Q: How can a binder cover the exposed tyrosine and methionines of a protein surface while satisfying the polar and acidic groups around them? That is the problem at this site on TerY, a bacterial tellurium resistance protein.

The target sequence is: MHRRLPIYLLIDTSYSMMGEPIEAVQNGLDSLVSALHRDPQALETAYLSIIEFNNDAKQLEPLKELSEFQTPILQVNGMTSMGAALSLLVDCIQKEVLASNRRDWRPMVFLFTDGMANDNLQQGIDKLKTIKTGTFVACAAGPSADTKELLKITEAVVKLDETDSASIAAFFKWVSSSISVSSQKVEQGNESNGLDDLPPPPPEINIIDLSKK

The starting minibinder, 94 residues long, is: MTREERLRIVREAKEADKELEALGVPPPPSMYHLYGALKRLFAEGESMSDETLARGIRILRDNAEFIRAFVRNAPEGDPFRRFFKRLLEILERQ

A model of the two together, with the target as the first chain:
Amino acid sequence: MHRRLPIYLLIDTSYSMMGEPIEAVQNGLDSLVSALHRDPQALETAYLSIIEFNNDAKQLEPLKELSEFQTPILQVNGMTSMGAALSLLVDCIQKEVLASNRRDWRPMVFLFTDGMANDNLQQGIDKLKTIKTGTFVACAAGPSADTKELLKITEAVVKLDETDSASIAAFFKWVSSSISVSSQKVEQGNESNGLDDLPPPPPEINIIDLSKK
Amino acid sequence: MTREERLRIVREAKEADKELEALGVPPPPSMYHLYGALKRLFAEGESMSDETLARGIRILRDNAEFIRAFVRNAPEGDPFRRFFKRLLEILERQ
């Protein structure tokens, strides 16, 4: 086993996530990890990391193989420092992937937010452009999240109309399926690039067509 | 502070929210997160664990100075100004 597929999950844990949303995210992460533990190809290939962002950004789990990964506890706090999250993501990728000399596949990223950035998002975007990722999916959850803002980060933007338990569970199930499919593709020497290379999202998730440019 | 006192705060704030709910306007960007937490308290407060409810009330109290700054700087006719001013009064009654 010599080439890793790094997966970074960036999770908004701001105040508006309190209650049902953060509990649904916690349960969704548990289910995602459990499903991937039952996927032999993902176990051999995928490495997972969790970054939370609120008033600042923190890496809750460094990049780990799935067999050693334990879902961290998420707690709501503060606002939506999305720029800081992108900056930390770049630092983590530089340290854990690019510096590793392991010839990893390009990292996949899944960003989940229910709000708008309240910090210098452009600075985070500029830093992100200094590295290459594989597929970077940004999910705008609920009425307060701004898909136009997320389109500045990536062309792969999806919208989750509700932040209820079923909708969030559907998102994390789709993330799990996306990781599973991507782990199979890299075993065949291919990488996932954009939404077209992922499984179709479930009805709860709407693809933002403006990203087609 | 007891659970019942926390629920009273939530119910009073929810009553104050009726004007905003009827208008259907979004909060100003600076207040998105705090107003979002309030909406969760309104919808789920009676079913929240004691710990989650206490955390929600603590979030509001810890941000009282931020809310005061918003109230000072918001236009006199802004319905969110009236709501957050009322919220401060509710929180300070203890």

A: It has to match both shape and chemistry, since burying a polar group without a partner is costly. Every structure and binding effect discussed here is computed, not measured.

Q: The first trial makes the edit Arg40Lys in the binder's second helix. What happens?

A: The starting design has no reliable pose, so Arg40 has no assignable partners. The edit is predicted to diminish binding. The variant cannot be placed reliably either, leaving the result unexplained.

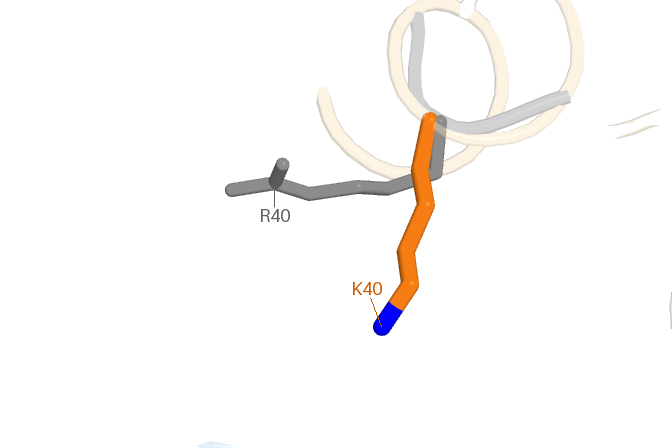
Arg40Lys, with the old binder laid onto the new pose, the old side chain gray and the new orange; target residues, otherwise blue, are too distant to draw. Each close-up shows one of several predicted models, with close polar atoms joined by dashes; the text follows the consensus of the predictions, so the two can differ.

Q: What about His33Thr and Glu44Gln together, in the same helix?

A: Neither old residue has dependable contacts. The pair is predicted to boost binding, and this design becomes the incumbent, the best so far and the basis for further edits. Thr33 nestles against target Ser14, Tyr15 and Met79 and hydrogen-bonds to Thr80 and Asn118, while Gln44 hydrogen-bonds to target Glu20. Either edit, or both, could be responsible.

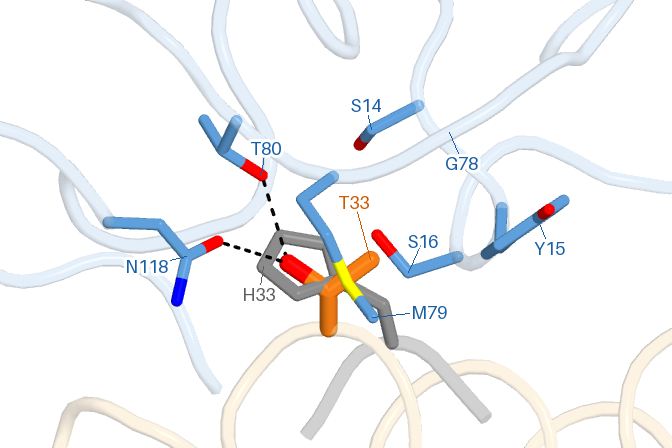
His33Thr beside target Ser14, Tyr15, Met79, Thr80 and Asn118.

Q: How does Thr33Glu fare?

A: Thr33 has the packing and hydrogen bonds just described. Glutamate is predicted to diminish binding sharply, and no trustworthy pose remains. A longer, charged side chain probably fits this spot poorly.

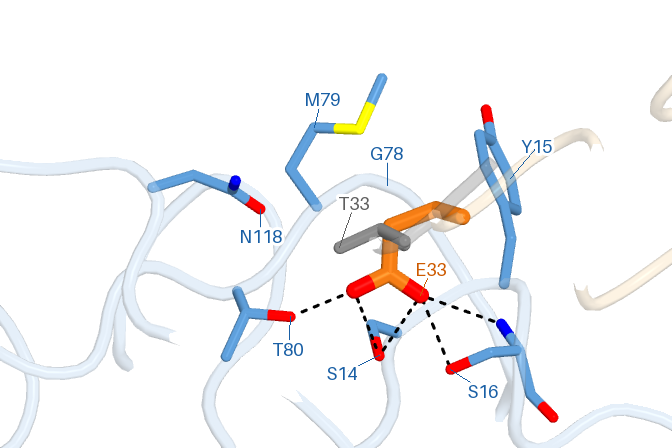
Thr33Glu with target Ser14, Tyr15, Met79, Thr80 and Asn118.

Q: And Arg40Leu combined with Asn63Ile?

A: In the incumbent, Arg40 forms a salt bridge with target Asp114, hydrogen-bonds to Thr163 and the Ser16 backbone, and lies against Met18 and Pro21. Asn63, in the binder's third helix, grazes target Tyr15 and Met79. Together the edits are predicted to diminish binding greatly, and the pose becomes uncertain. Losing arginine's polar contacts may matter, but this trial cannot separate the two edits.

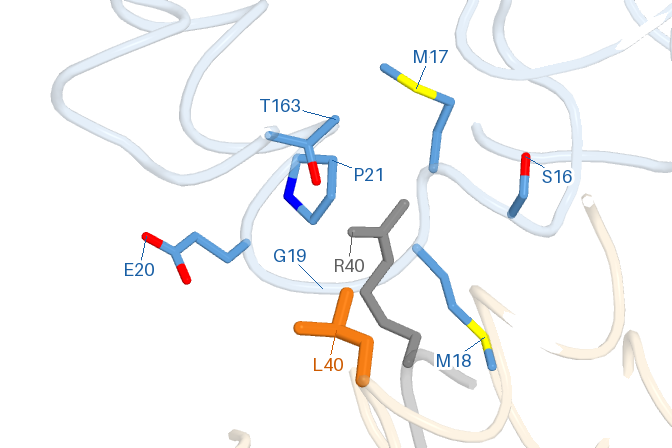
Arg40Leu near target Ser16, Met18, Pro21 and Thr163.

Q: What does Arg55Gln do in the third helix?

A: Arg55 has no lasting contact with the target. This edit is predicted to boost binding and is kept. Gln55 only brushes target Met18 and Val76, but binder Leu34 gains packing against target Tyr15, so the benefit may be indirect.

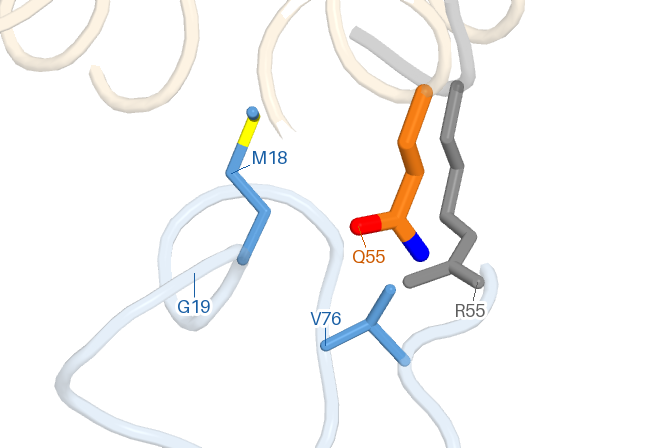
Arg55Gln beside target Met18, Gly19 and Val76.

Q: What follows from Arg40Tyr?

A: Arg40 still links target Asp114, Thr163 and Ser16. Tyrosine is predicted to diminish binding steeply, leaving the binder without a convincing placement. A neutral ring presumably cannot replace arginine's charge and multiple hydrogen-bond donors.

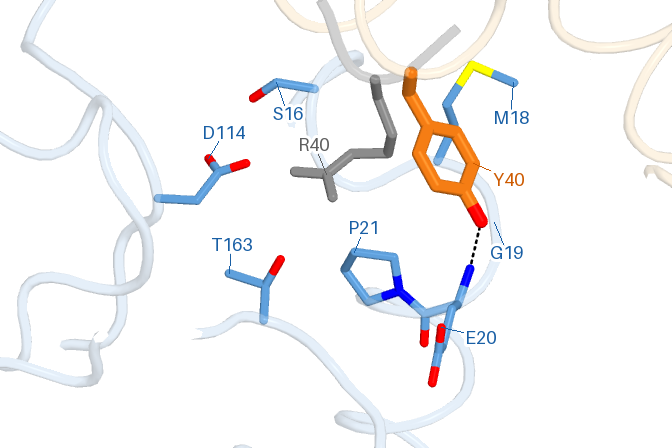
Arg40Tyr among target Ser16, Met18, Pro21, Asp114 and Thr163.

Q: And from Asn63Val?

A: Asn63 now rests against target Tyr15 and hydrogen-bonds to it. The edit is predicted to diminish binding severely. The pose is unresolved, though valine's lack of a hydrogen-bonding side chain may contribute.

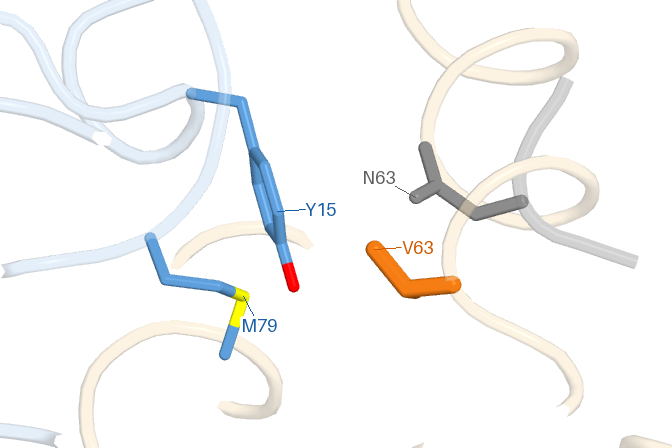
Asn63Val with target Tyr15 and Met79.

Q: How about Asn63Trp?

A: Asn63 starts with the same hold on target Tyr15. Tryptophan is predicted to diminish binding greatly. It keeps both kinds of contact and adds packing against target Met79, but binder Met48, in a loop, loses target Met18. The bulky ring may shift the binder, so a hydrogen bond alone seems insufficient.

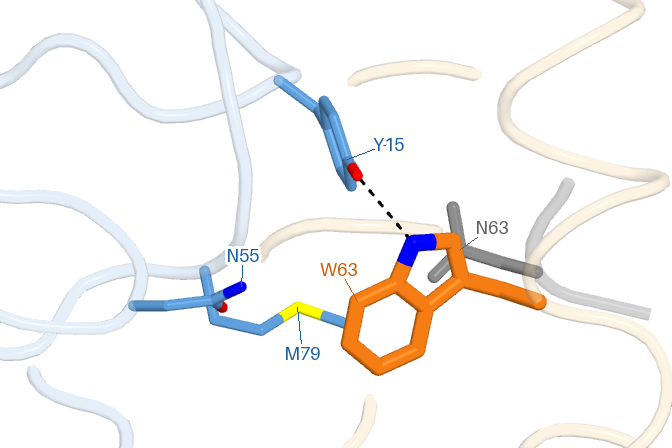
Asn63Trp near target Tyr15, Asn55 and Met79.

Q: What comes of Ala37Ile in the second helix?

A: Ala37 sits against target Tyr15. The change is predicted to diminish binding markedly. Ile37 reaches target Tyr15, Ser16 and Met18, but binder Leu34 loses Tyr15, and binder Arg40 trades target Asp114 and Thr163 for the Met18 backbone. Added bulk appears to displace more valuable contacts.

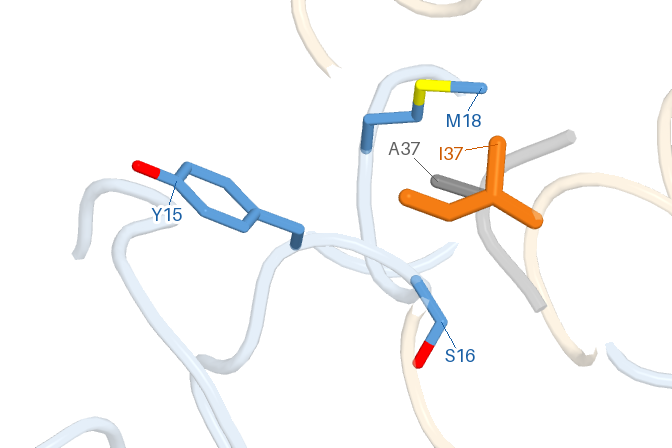
Ala37Ile beside target Tyr15, Ser16 and Met18.

Q: What is the prediction for Asn63Tyr?

A: Asn63 still packs and hydrogen-bonds with target Tyr15. Tyrosine is predicted to diminish binding by a wide margin. It bonds to target Asn55 and leans on Met79 instead, suggesting that these partners do not replace asparagine's fit against Tyr15.

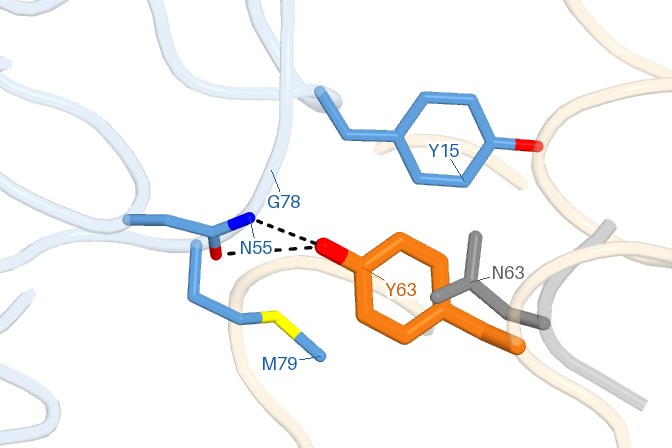
Asn63Tyr with target Tyr15, Asn55, Gly78 and Met79.

Q: And for Leu34Tyr, in the second helix?

A: Leu34 lies against target Tyr15 and Met79. The substitution is predicted to diminish binding sharply. Tyr34 touches the same two residues, so the contacts do not explain the loss.

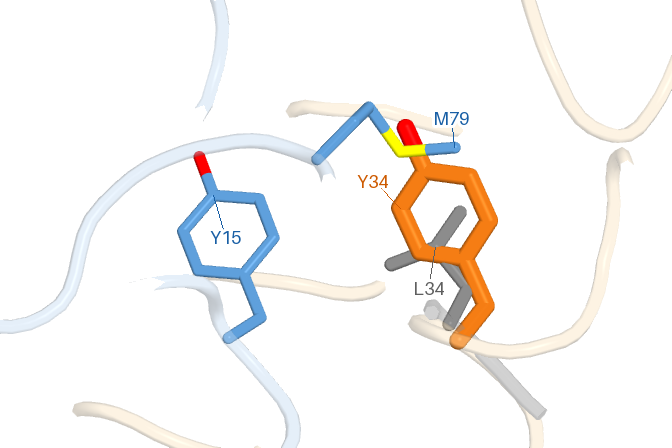
Leu34Tyr beside target Tyr15 and Met79.

Q: What happens with Phe66Tyr in the third helix?

A: Phe66 rests on target Met79. Adding the hydroxyl is predicted to boost binding, giving a new incumbent. Tyr66 keeps that packing and shows no new partner, so the reason is unclear.

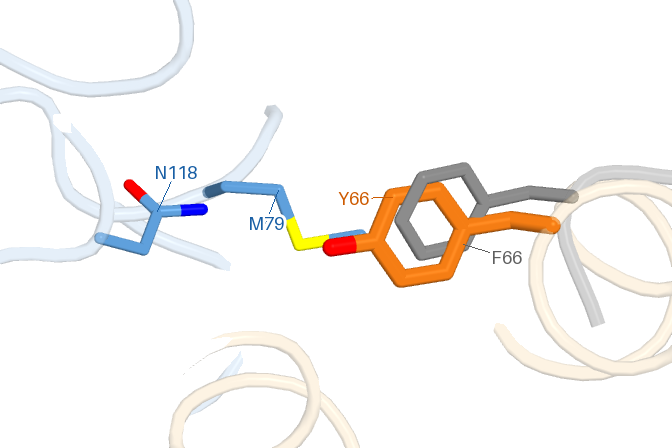
Phe66Tyr near target Met79 and Asn118.

Q: How does Gly36Lys fare in the second helix?

A: Gly36 scarcely meets target Ser16. Lysine is predicted to leave binding about unchanged, so glycine stays. Lys36 presses against Ser16 and hydrogen-bonds to the target's Asp114 backbone, while binder Gln44 loses target Glu20 and binder Met48 loses target Met18. The gains and losses plausibly cancel.

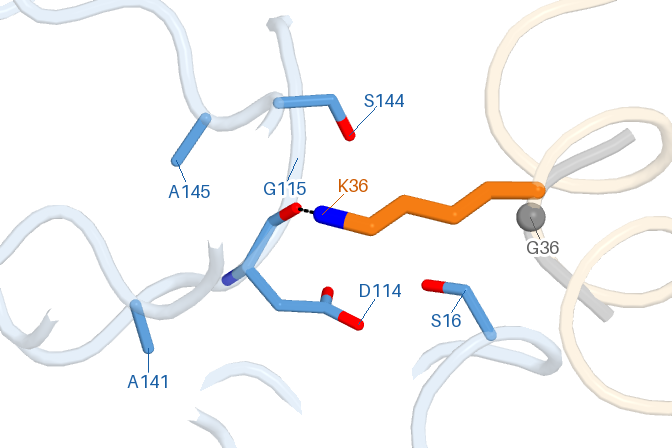
Gly36Lys with target Ser16, Asp114 and Gly115.

Q: What about Pro29Arg, earlier in that helix?

A: Pro29 makes only glancing contact with target Asn118. Arginine is predicted to boost binding and carries forward. It lies along target Met116, hydrogen-bonds to the Ala117 backbone and forms a salt bridge with Glu149. Its long stem and charged tip seem suited to a methionine with an acid nearby.

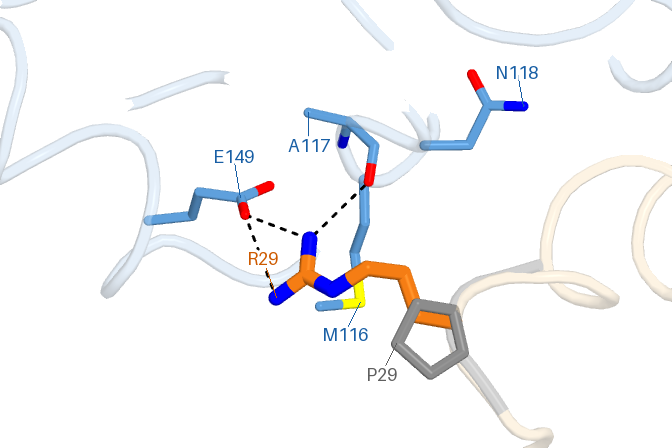
Pro29Arg among target Met116, Ala117, Asn118 and Glu149.

Q: And Ala37Lys?

A: Ala37 remains against target Tyr15. Binding is predicted to diminish greatly, and no dependable pose emerges. As with isoleucine, there is probably too little room, and burying a charge could add to the cost.

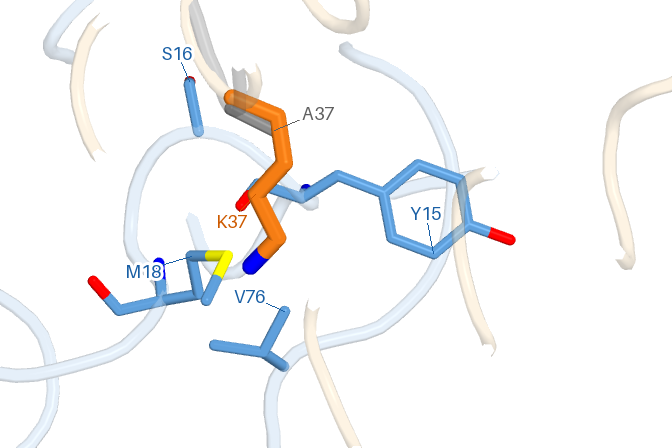
Ala37Lys, laid onto the earlier design's pose, with target Tyr15, Ser16, Met18 and Val76.

Q: What does Ile59Val do in the third helix?

A: Ile59 spans target Tyr15 and Met18. Removing one carbon is predicted to diminish binding steeply. Val59 retains Tyr15 but loses Met18, suggesting that isoleucine's reach matters.

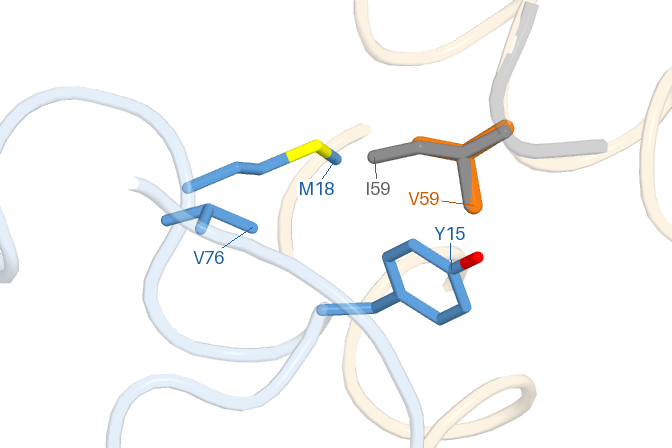
Ile59Val beside target Tyr15, Met18 and Val76.

Q: How about Tyr32Ser in the second helix?

A: Tyr32 touches target Met116 and hydrogen-bonds to the Ser144 backbone. Serine is predicted to boost binding and joins the incumbent. It keeps the Met116 contact but gives up the hydrogen bond, so the contacts do not account for the gain.

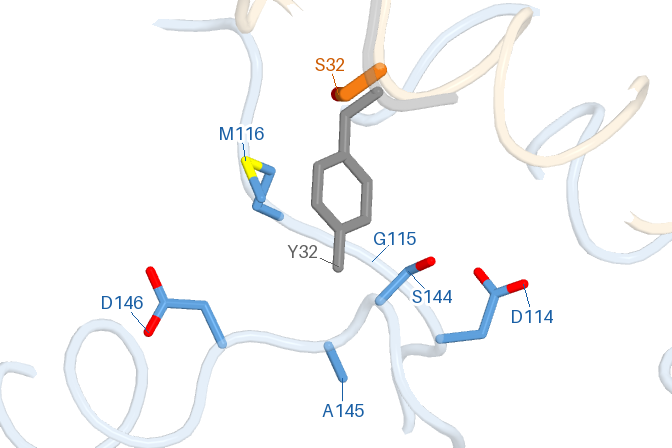
Tyr32Ser near target Met116, Ser144 and Asp146.

Q: Which design is best overall?

A: The one carrying Pro29Arg, Tyr32Ser, His33Thr, Glu44Gln, Arg55Gln and Phe66Tyr. Together these edits are predicted to boost binding greatly over the start, with a confidently modelled interface.

Its sequence is: MTREERLRIVREAKEADKELEALGVPPPRSMSTLYGALKRLFAQGESMSDETLAQGIRILRDNAEYIRAFVRNAPEGDPFRRFFKRLLEILERQ

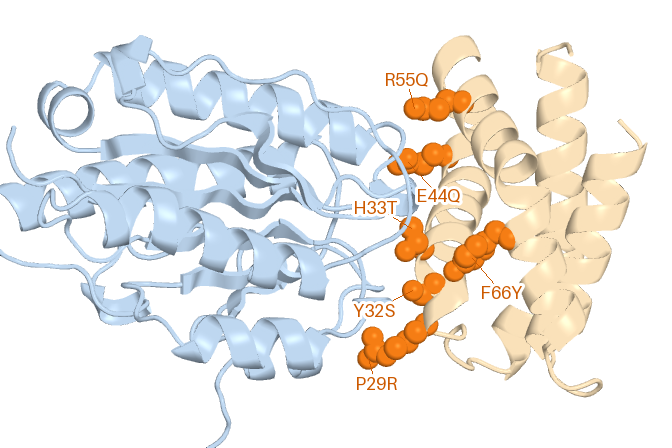
The whole final complex, with the target pale blue, the binder pale orange and side chains that differ from the start as orange spheres.

Q: What does this target want from a binder?

A: The predictions favor closely fitted packing around target Tyr15, Met18 and Met79, mostly from the binder's second and third helices. That means a small Ala37, aliphatic Leu34 and Ile59, and a compact Asn63 that hydrogen-bonds to Tyr15. Binder Leu41 and Met48 cover target Met18, and aromatic Tyr66 covers target Met79.

Around that patch, they favor binder Arg40 and Arg29 paired with target Asp114 and Glu149 respectively, and a small Ser32 beside target Met116. Neutral, polar Thr33 and Gln44, introduced together, supply hydrogen bonds to target Thr80 and Glu20.

On the binder, they disfavor glutamate at 33, replacing Arg40, shortening Ile59, valine at 63, and larger side chains at 34, 37 or 63. Extra contact from one residue can come at the expense of contacts elsewhere in the interface.